# A nanobody against a Marinifilaceae anti-sigma factor antagonist

A lone cysteine, the only one in its chain, sits on a helix of our target, an anti-sigma factor antagonist from Marinifilaceae. Beside it lie strands rich in nonpolar residues, bordered by polar and charged ones. The structures and binding outcomes that follow were all predicted by computer, and none was measured.

The target sequence: MLNFRMEDQSVVASLEGTRRINSKISDLVKKEIIEFIEQSGKQIVLDLKGISFIDSQGFSALKAIAELACAQDRLFALANVSDDVLELVELVGLKDAFVIGKN

The starting nanobody: QLQLVESGGGLVQPGGSLRLSCAASGFNINALAMAWVRQPHGKGLEYIATIILIVDYIWYSDSVKGRFTISRDNAKNTLYLQMNSLKPEDTAMYYCARLRQAFGGLPIAYKGQGTQVTVSS

This is the structural model for those sequences.
């Protein structure tokens, strides 16, 4: 389940009840964040605290969000990225596709 | 009206220090990806420090890491670059820049007019 928290300059989306971004939730994550980008002027942070794995459908969703953010002149940033997830990002060649924050 | 105004440049001897300021108007620097970039005479732009506050990200190029510090003032919408242990190779026009997110990087969307820093005996 995706939770949204309003911050001063951004909205922070977080995932509850999962340690993985896979085909079961990737469409929900993509749809809800894209709707926010289209309806708001705020920047978007996806908080990956507690996420240990992202599969190919999860990365496809994140890439689509990043591409829309770029087209809308917005930032889409990933926060609290674990070492395991960072390793996966590098393995699939997407390290430069995302703005990744420091924990 | 969107504006970035750099100040604080000047002539300084090797080993000296300068603090650059960048006053922004028309947008909130805390919501954006911001950078200091420099251009030595007759050369291309070099990104030297980047800050993205919404995710606590700060990056420095290897050429300035340990010597320069990027910071900002929350209340004044102002970005700073503290430059210590200056070297002749730091001589350049220094610009404050607003970056945008693009696939594969953070290109410059907008930069100010610059402030000259000259490091010479």
């Amino acid at each position: 389940m995706l939770n949204f928290r309003m911050e001063d300059q951004s909205v922070v989306a977080s995932l509850e009840g999962t340690r993985r971004i896979n085909s079961k939730i990737s469409d929900l994550v993509k749809k809800e964040i894209i709707e926010f980008i289209e309806q708001s002027g705020k920047q978007i942070v996806l908080d990956l605290k507690g996420i240990s794995f992202i599969d190919s459908q999860g990365f496809s969703a994140l890439k689509a969000i990043a591409e829309l953010a770029c087209a809308q002149d917005r930032l889409f940033a990933l926060a609290n990225v674990s070492d395991d997830v960072l390793e996966l990002v590098e393995l699939v060649g997407l390290k430069d596709a995302f703005v990744i924050g420091k924990n | 009206q969107l504006q970035l105004v750099e100040s604080g440049g000047g002539l300084v001897q090797p080993g000296g220090s300068l603090r650059l300021s960048c006053a922004a108007s028309g947008f909130n620097i805390n919501a954006l990806a911001m950078a200091w970039v420099r251009q030595p005479h007759g050369k291309g732009l070099e990104y030297i420090a980047t800050i993205i506050l919404i995710v606590d990200y700060i990056w420095y190029s290897d050429s300035v890491k340990g010597r320069f510090t990027i910071s900002r003032d929350n209340a004044k919408n102002t970005l700073y670059l503290q430059m210590n242990s200056l070297k002749p190779e730091d001589t350049a026009m220094y610009y404050c820049a607003r970056l945008r997110q693009a696939f594969g990087g953070l290109p410059i969307a907008y930069k100010g007019q610059g402030t000259q820093v000259t490091v010479s005996s």

Numbering runs sequentially along each chain and follows no antibody scheme. At the start, the binder's first loop, CDR1, lay against target Q9, and CDR2 covered the strands around target V45. CDR3 stretched from target D73 to the helical residues K63 and A97. Each candidate was built on the best so far, the working design, and compared with it.

## CDR1 and the CDR3 tip

We begin with A31→I + F103→E, which was predicted to bind far worse. Binder A31 had rested on target Q9, and binder F103 on target K63 and A97, but now no reliable complex emerged. Crowding at one site or lost nonpolar contact at the other could have been responsible.

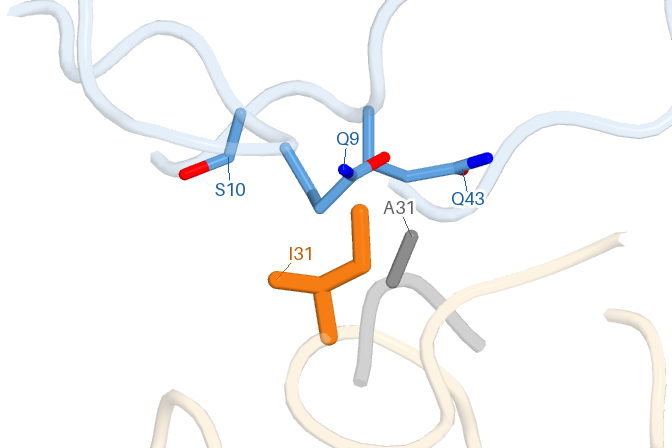
A31→I is shown beside target Q9, S10 and Q43, with the old side chain gray, the new one orange and target residues blue. These views use one predicted model apiece and draw its polar contacts as dashes; the text follows the consensus of the predictions, so the two can differ.

Q101→I was strongly disfavored by the calculation. The glutamine had hydrogen-bonded to the backbone of target F76 and leaned on V99. Isoleucine's side chain cannot make that bond, which may explain why the binder's placement became uncertain.

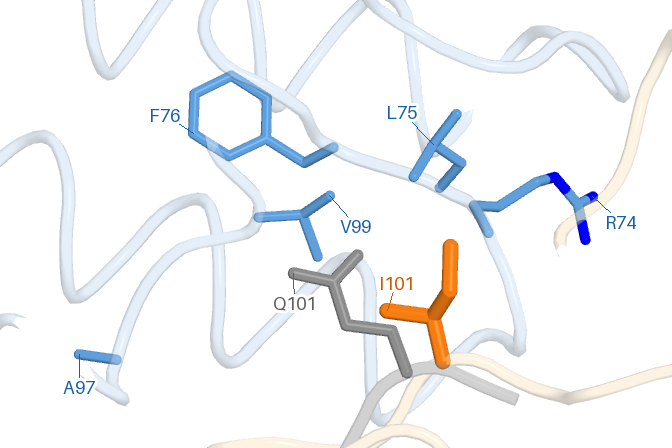
Q101→I appears with target F76, A97 and V99.

A102→T was predicted to improve binding and entered the working design. Alanine had grazed target C70, and threonine also brushed D96 and A97. Meanwhile, binder Q101 gained a hydrogen bond to the backbone of target A97, and binder F103 reached target A66 and E67. Perhaps threonine helped by positioning its neighbors.

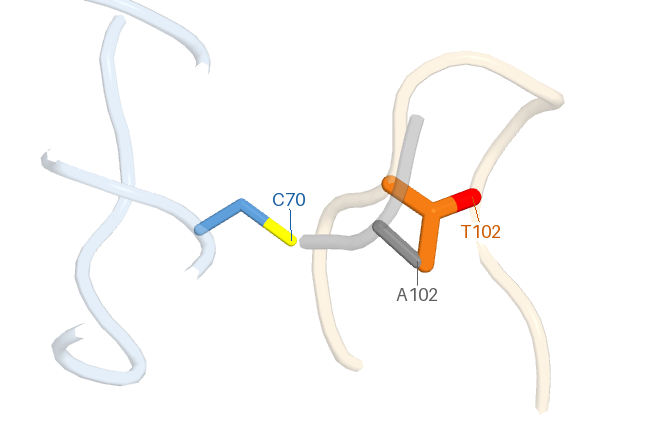
A102→T is drawn beside target C70.

## The strands and the rim at target Q9

Next came V55→I + T102→G, computed to be highly unfavorable. Binder V55 had covered target V45, A77 and G101, while binder T102 skimmed target C70. The candidate had no dependable bound arrangement, and the pair alone could not tell us which edit mattered.

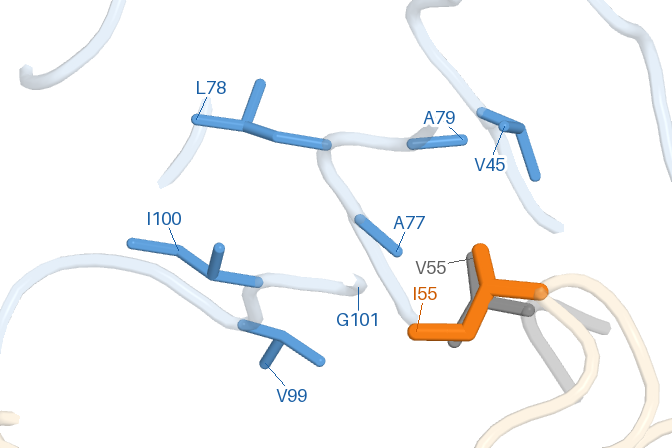
V55→I is shown among target V45, A77, V99 and G101.

With I54→S + Q101→W, the nanobody was predicted to bind much worse. Binder I54 had nestled among target S10, Q43, V45 and L75, and binder Q101 had bonded to the target backbone. No convincing complex remained, plausibly because serine offers little nonpolar surface, tryptophan lacks the amide, or both.

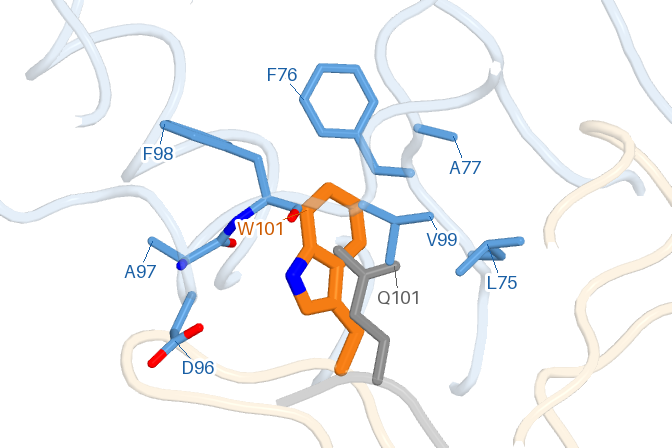
Q101→W appears near target F76, A97 and V99.

A31→L was predicted to impair binding severely. Alanine had fitted against target Q9 while its backbone hydrogen-bonded to target Q43. With leucine the binder could not be placed reliably, suggesting little spare room here.

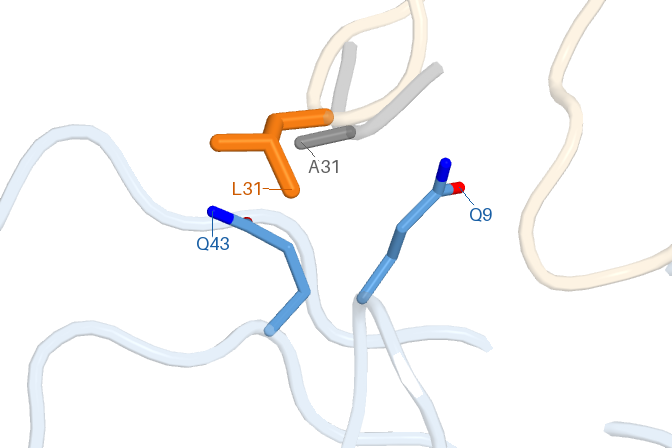
A31→L is drawn with target Q9 and Q43.

The calculation favored L32→Y + V55→I, and both edits were carried forward. Tyrosine kept leucine's glancing contacts with target Q43 and L75 and added D73. Isoleucine held target A77 and traded V45 and G101 for V99, while binder N28 settled against target Q9. Neither edit can take sole credit, though isoleucine was evidently acceptable in this setting.

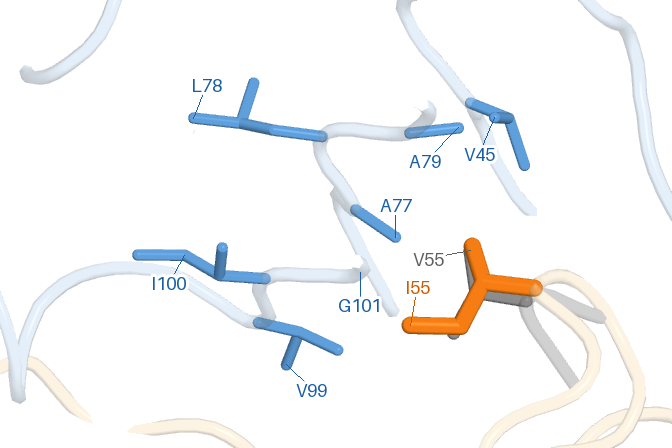
V55→I is seen against target V45, A77, V99 and G101.

N28→T left predicted binding about the same and was not kept. Contact with target Q9 faded to a light touch, so that packing probably contributed little.

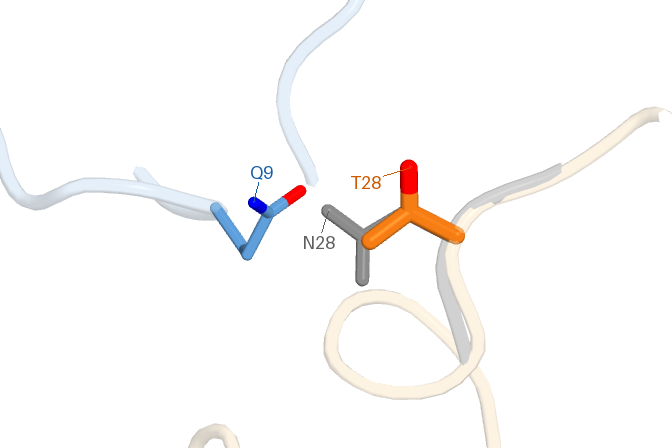
N28→T is shown beside target Q9.

## The helices and the neighboring strands

T102→G on its own was computed to be very unfavorable. Glycine still grazed target C70 and D96, but binder F103 lost its packing against target A66 and A97, and binder I52 came off target V99. Glycine's flexibility may have loosened the loop, which could also account for the earlier pair containing this edit.

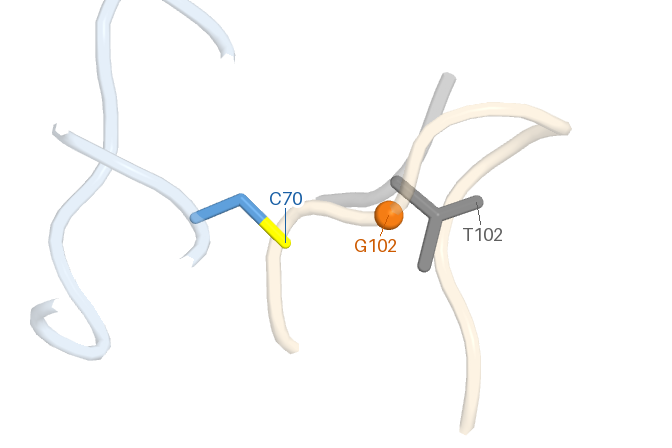
T102→G appears next to target C70.

G104→A was computed to be roughly neutral, and the working design kept glycine. Both residues only skimmed target D96, so the added methyl group apparently found little to engage.

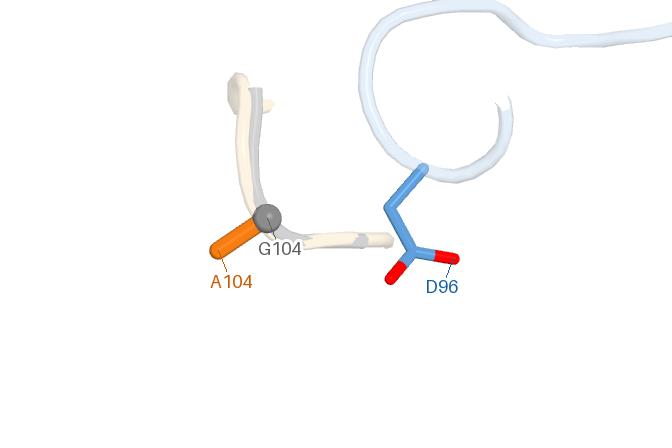
G104→A is drawn beside target D96.

The F103→Y candidate was predicted to bind worse. Phenylalanine had lain against target A66, E67 and A97, with a hydrogen bond between its backbone and that of A97. Tyrosine gained hydrogen bonds to target E67 and the K63 backbone, and packed against K63, but lost the A66 contact and the A97 bond. Its new bonds may not have repaid those losses and the cost of taking a hydroxyl out of water.

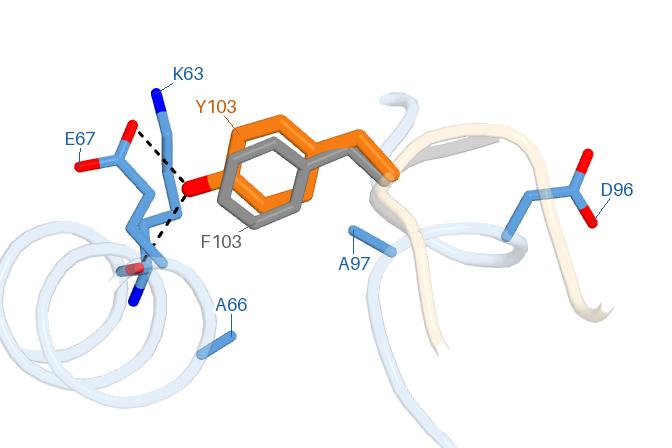
F103→Y is shown among target K63, A66, E67 and A97.

Over on the strands, I54→V was predicted to impair binding. Valine retained target S10 and V45 and picked up Q9, but let go of Q43 and L75. Isoleucine's extra carbon seemed useful for spanning this patch.

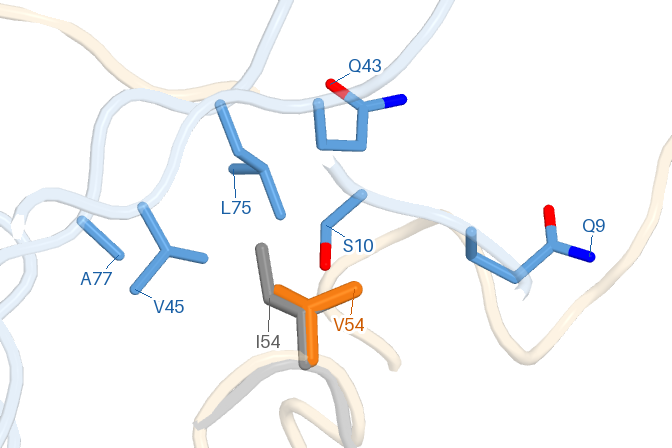
I54→V appears with target Q9, S10, Q43, V45 and L75.

F103→L was predicted to bind better and became the working design. Leucine preserved the packing against target E67 and A97 and the backbone bond to A97, while exchanging A66 for K63. An aromatic ring thus seemed unnecessary, and leucine may fit better against the hydrocarbon stems of lysine and glutamate.

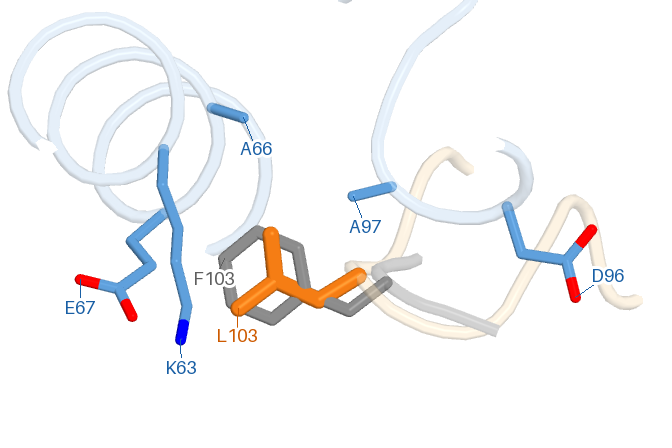
F103→L is drawn among target K63, A66, E67 and A97.

## Along CDR3, from target D73 to A97

The calculation strongly disfavored R98→G. Arginine had formed a salt bridge with target D73, whereas glycine made no lasting contact. Binder R100 took over the bridge, yet binder A31 lost its bond to target Q43, and binder T102 its packing against target C70. The substitute bridge may have held the nanobody in a poorer position.

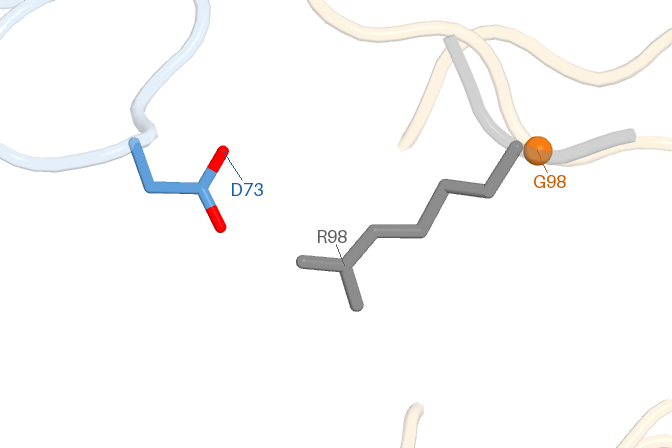
R98→G is shown with target D73.

For L103→V, the prediction was much worse binding. Valine kept target E67 and A97, including the backbone bond, but no longer reached K63. That loss alone hardly explains so large an effect; branching close to the backbone might also have strained the loop.

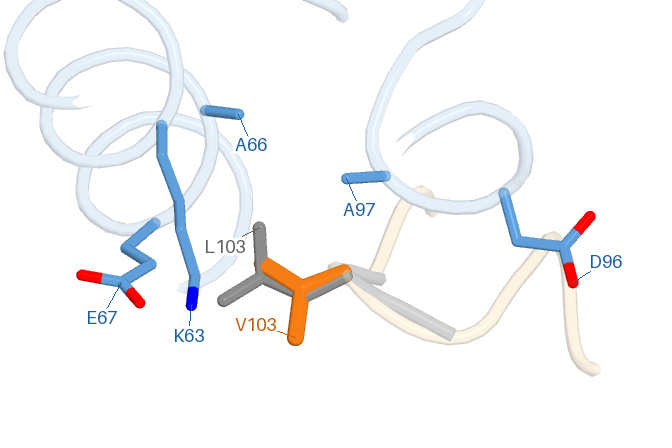
L103→V appears beside target K63, E67 and A97.

Q101→L was computed to be highly unfavorable. Glutamine had bonded to the backbone of target F76 and A97, and with leucine no trustworthy complex was found. As with isoleucine, a nonpolar side chain presumably left those backbone groups without a partner.

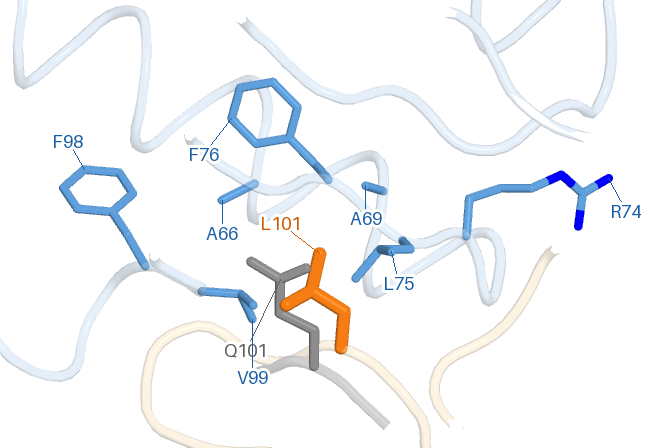
Q101→L is drawn near target L75, F76 and V99.

## Across the strands, helices and rim

I54→W + I55→W was predicted to impair binding greatly. The isoleucines had together covered target S10, Q43, V45, L75, A77 and V99. With tryptophans the binder had no well-defined position, possibly because one or both rings were too bulky for this close approach.

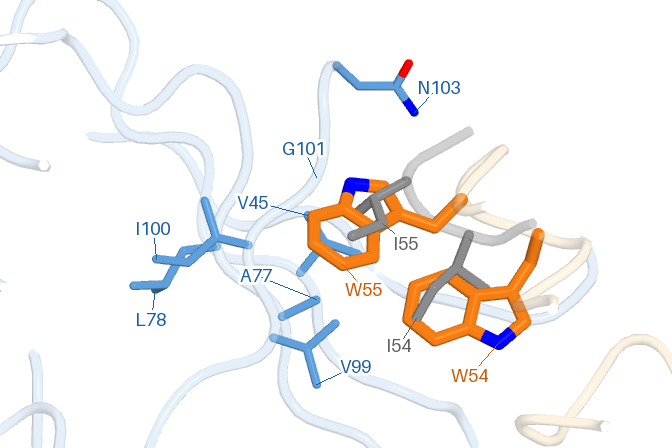
I54→W + I55→W is shown with target V45, A77 and V99.

L103→N was disfavored by the calculation. Leucine's packing against target K63, E67 and A97, along with its backbone bond, gave way to faint contact with D96 and A97. Asparagine resembles leucine in shape, so polarity was the likely cost. The contacts do not explain why it fared less badly than valine.

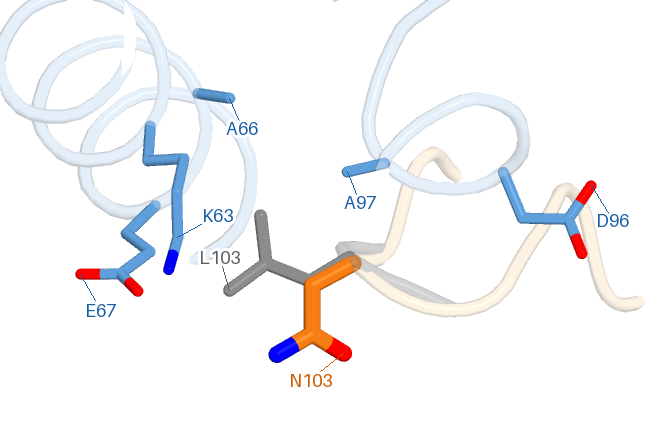
L103→N appears among target K63, E67, D96 and A97.

N28→T + Y32→S made no appreciable difference to predicted binding and was not adopted. Binder position 28 still brushed target Q9, and binder N30 now packed there. Serine grazed only target L75, where tyrosine had also skimmed Q43 and D73. These light contacts appeared dispensable.

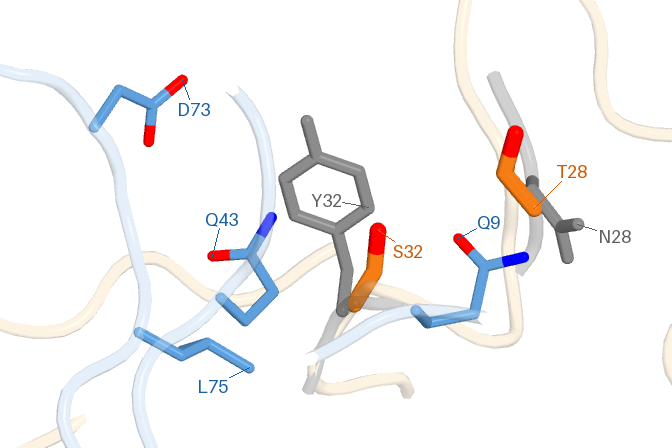
N28→T + Y32→S is drawn with target Q9, Q43, D73 and L75.

## The whole interface

The best design overall was the F103→L candidate, which carried L32→Y + V55→I + A102→T + F103→L relative to the start. It was predicted to bind far better than the starting nanobody, in a confidently modelled complex.

Its sequence: QLQLVESGGGLVQPGGSLRLSCAASGFNINAYAMAWVRQPHGKGLEYIATIILIIDYIWYSDSVKGRFTISRDNAKNTLYLQMNSLKPEDTAMYYCARLRQTLGGLPIAYKGQGTQVTVSS

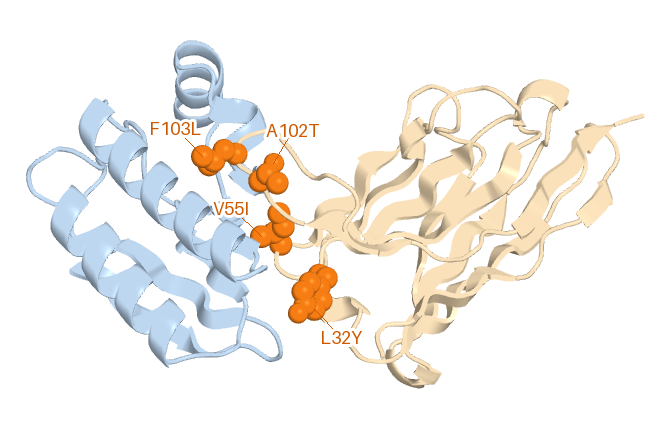
The final complex is shown with the target pale blue, the binder pale orange and the side chains that differ from the start as orange spheres.

So what did this target want? Over its strands, the predictions favored medium-sized aliphatic side chains, with isoleucine at binder positions 54 and 55. They favored glutamine at binder 101 to bond with the backbone of target F76 and A97, and arginine at binder 98 to pair with target D73. At the helices, they preferred threonine at binder 102, against the target's cysteine, and leucine at binder 103, nonpolar and long enough to reach target K63. Binder 31 did best as a small alanine, while 28, 32 and 104 tolerated the edits tried.

On the binder, the predictions argued against bulk at 31, shortening at 54, paired tryptophans at 54 and 55, glycine at 98 or 102, nonpolar replacements at 101, and valine or a polar side chain at 103.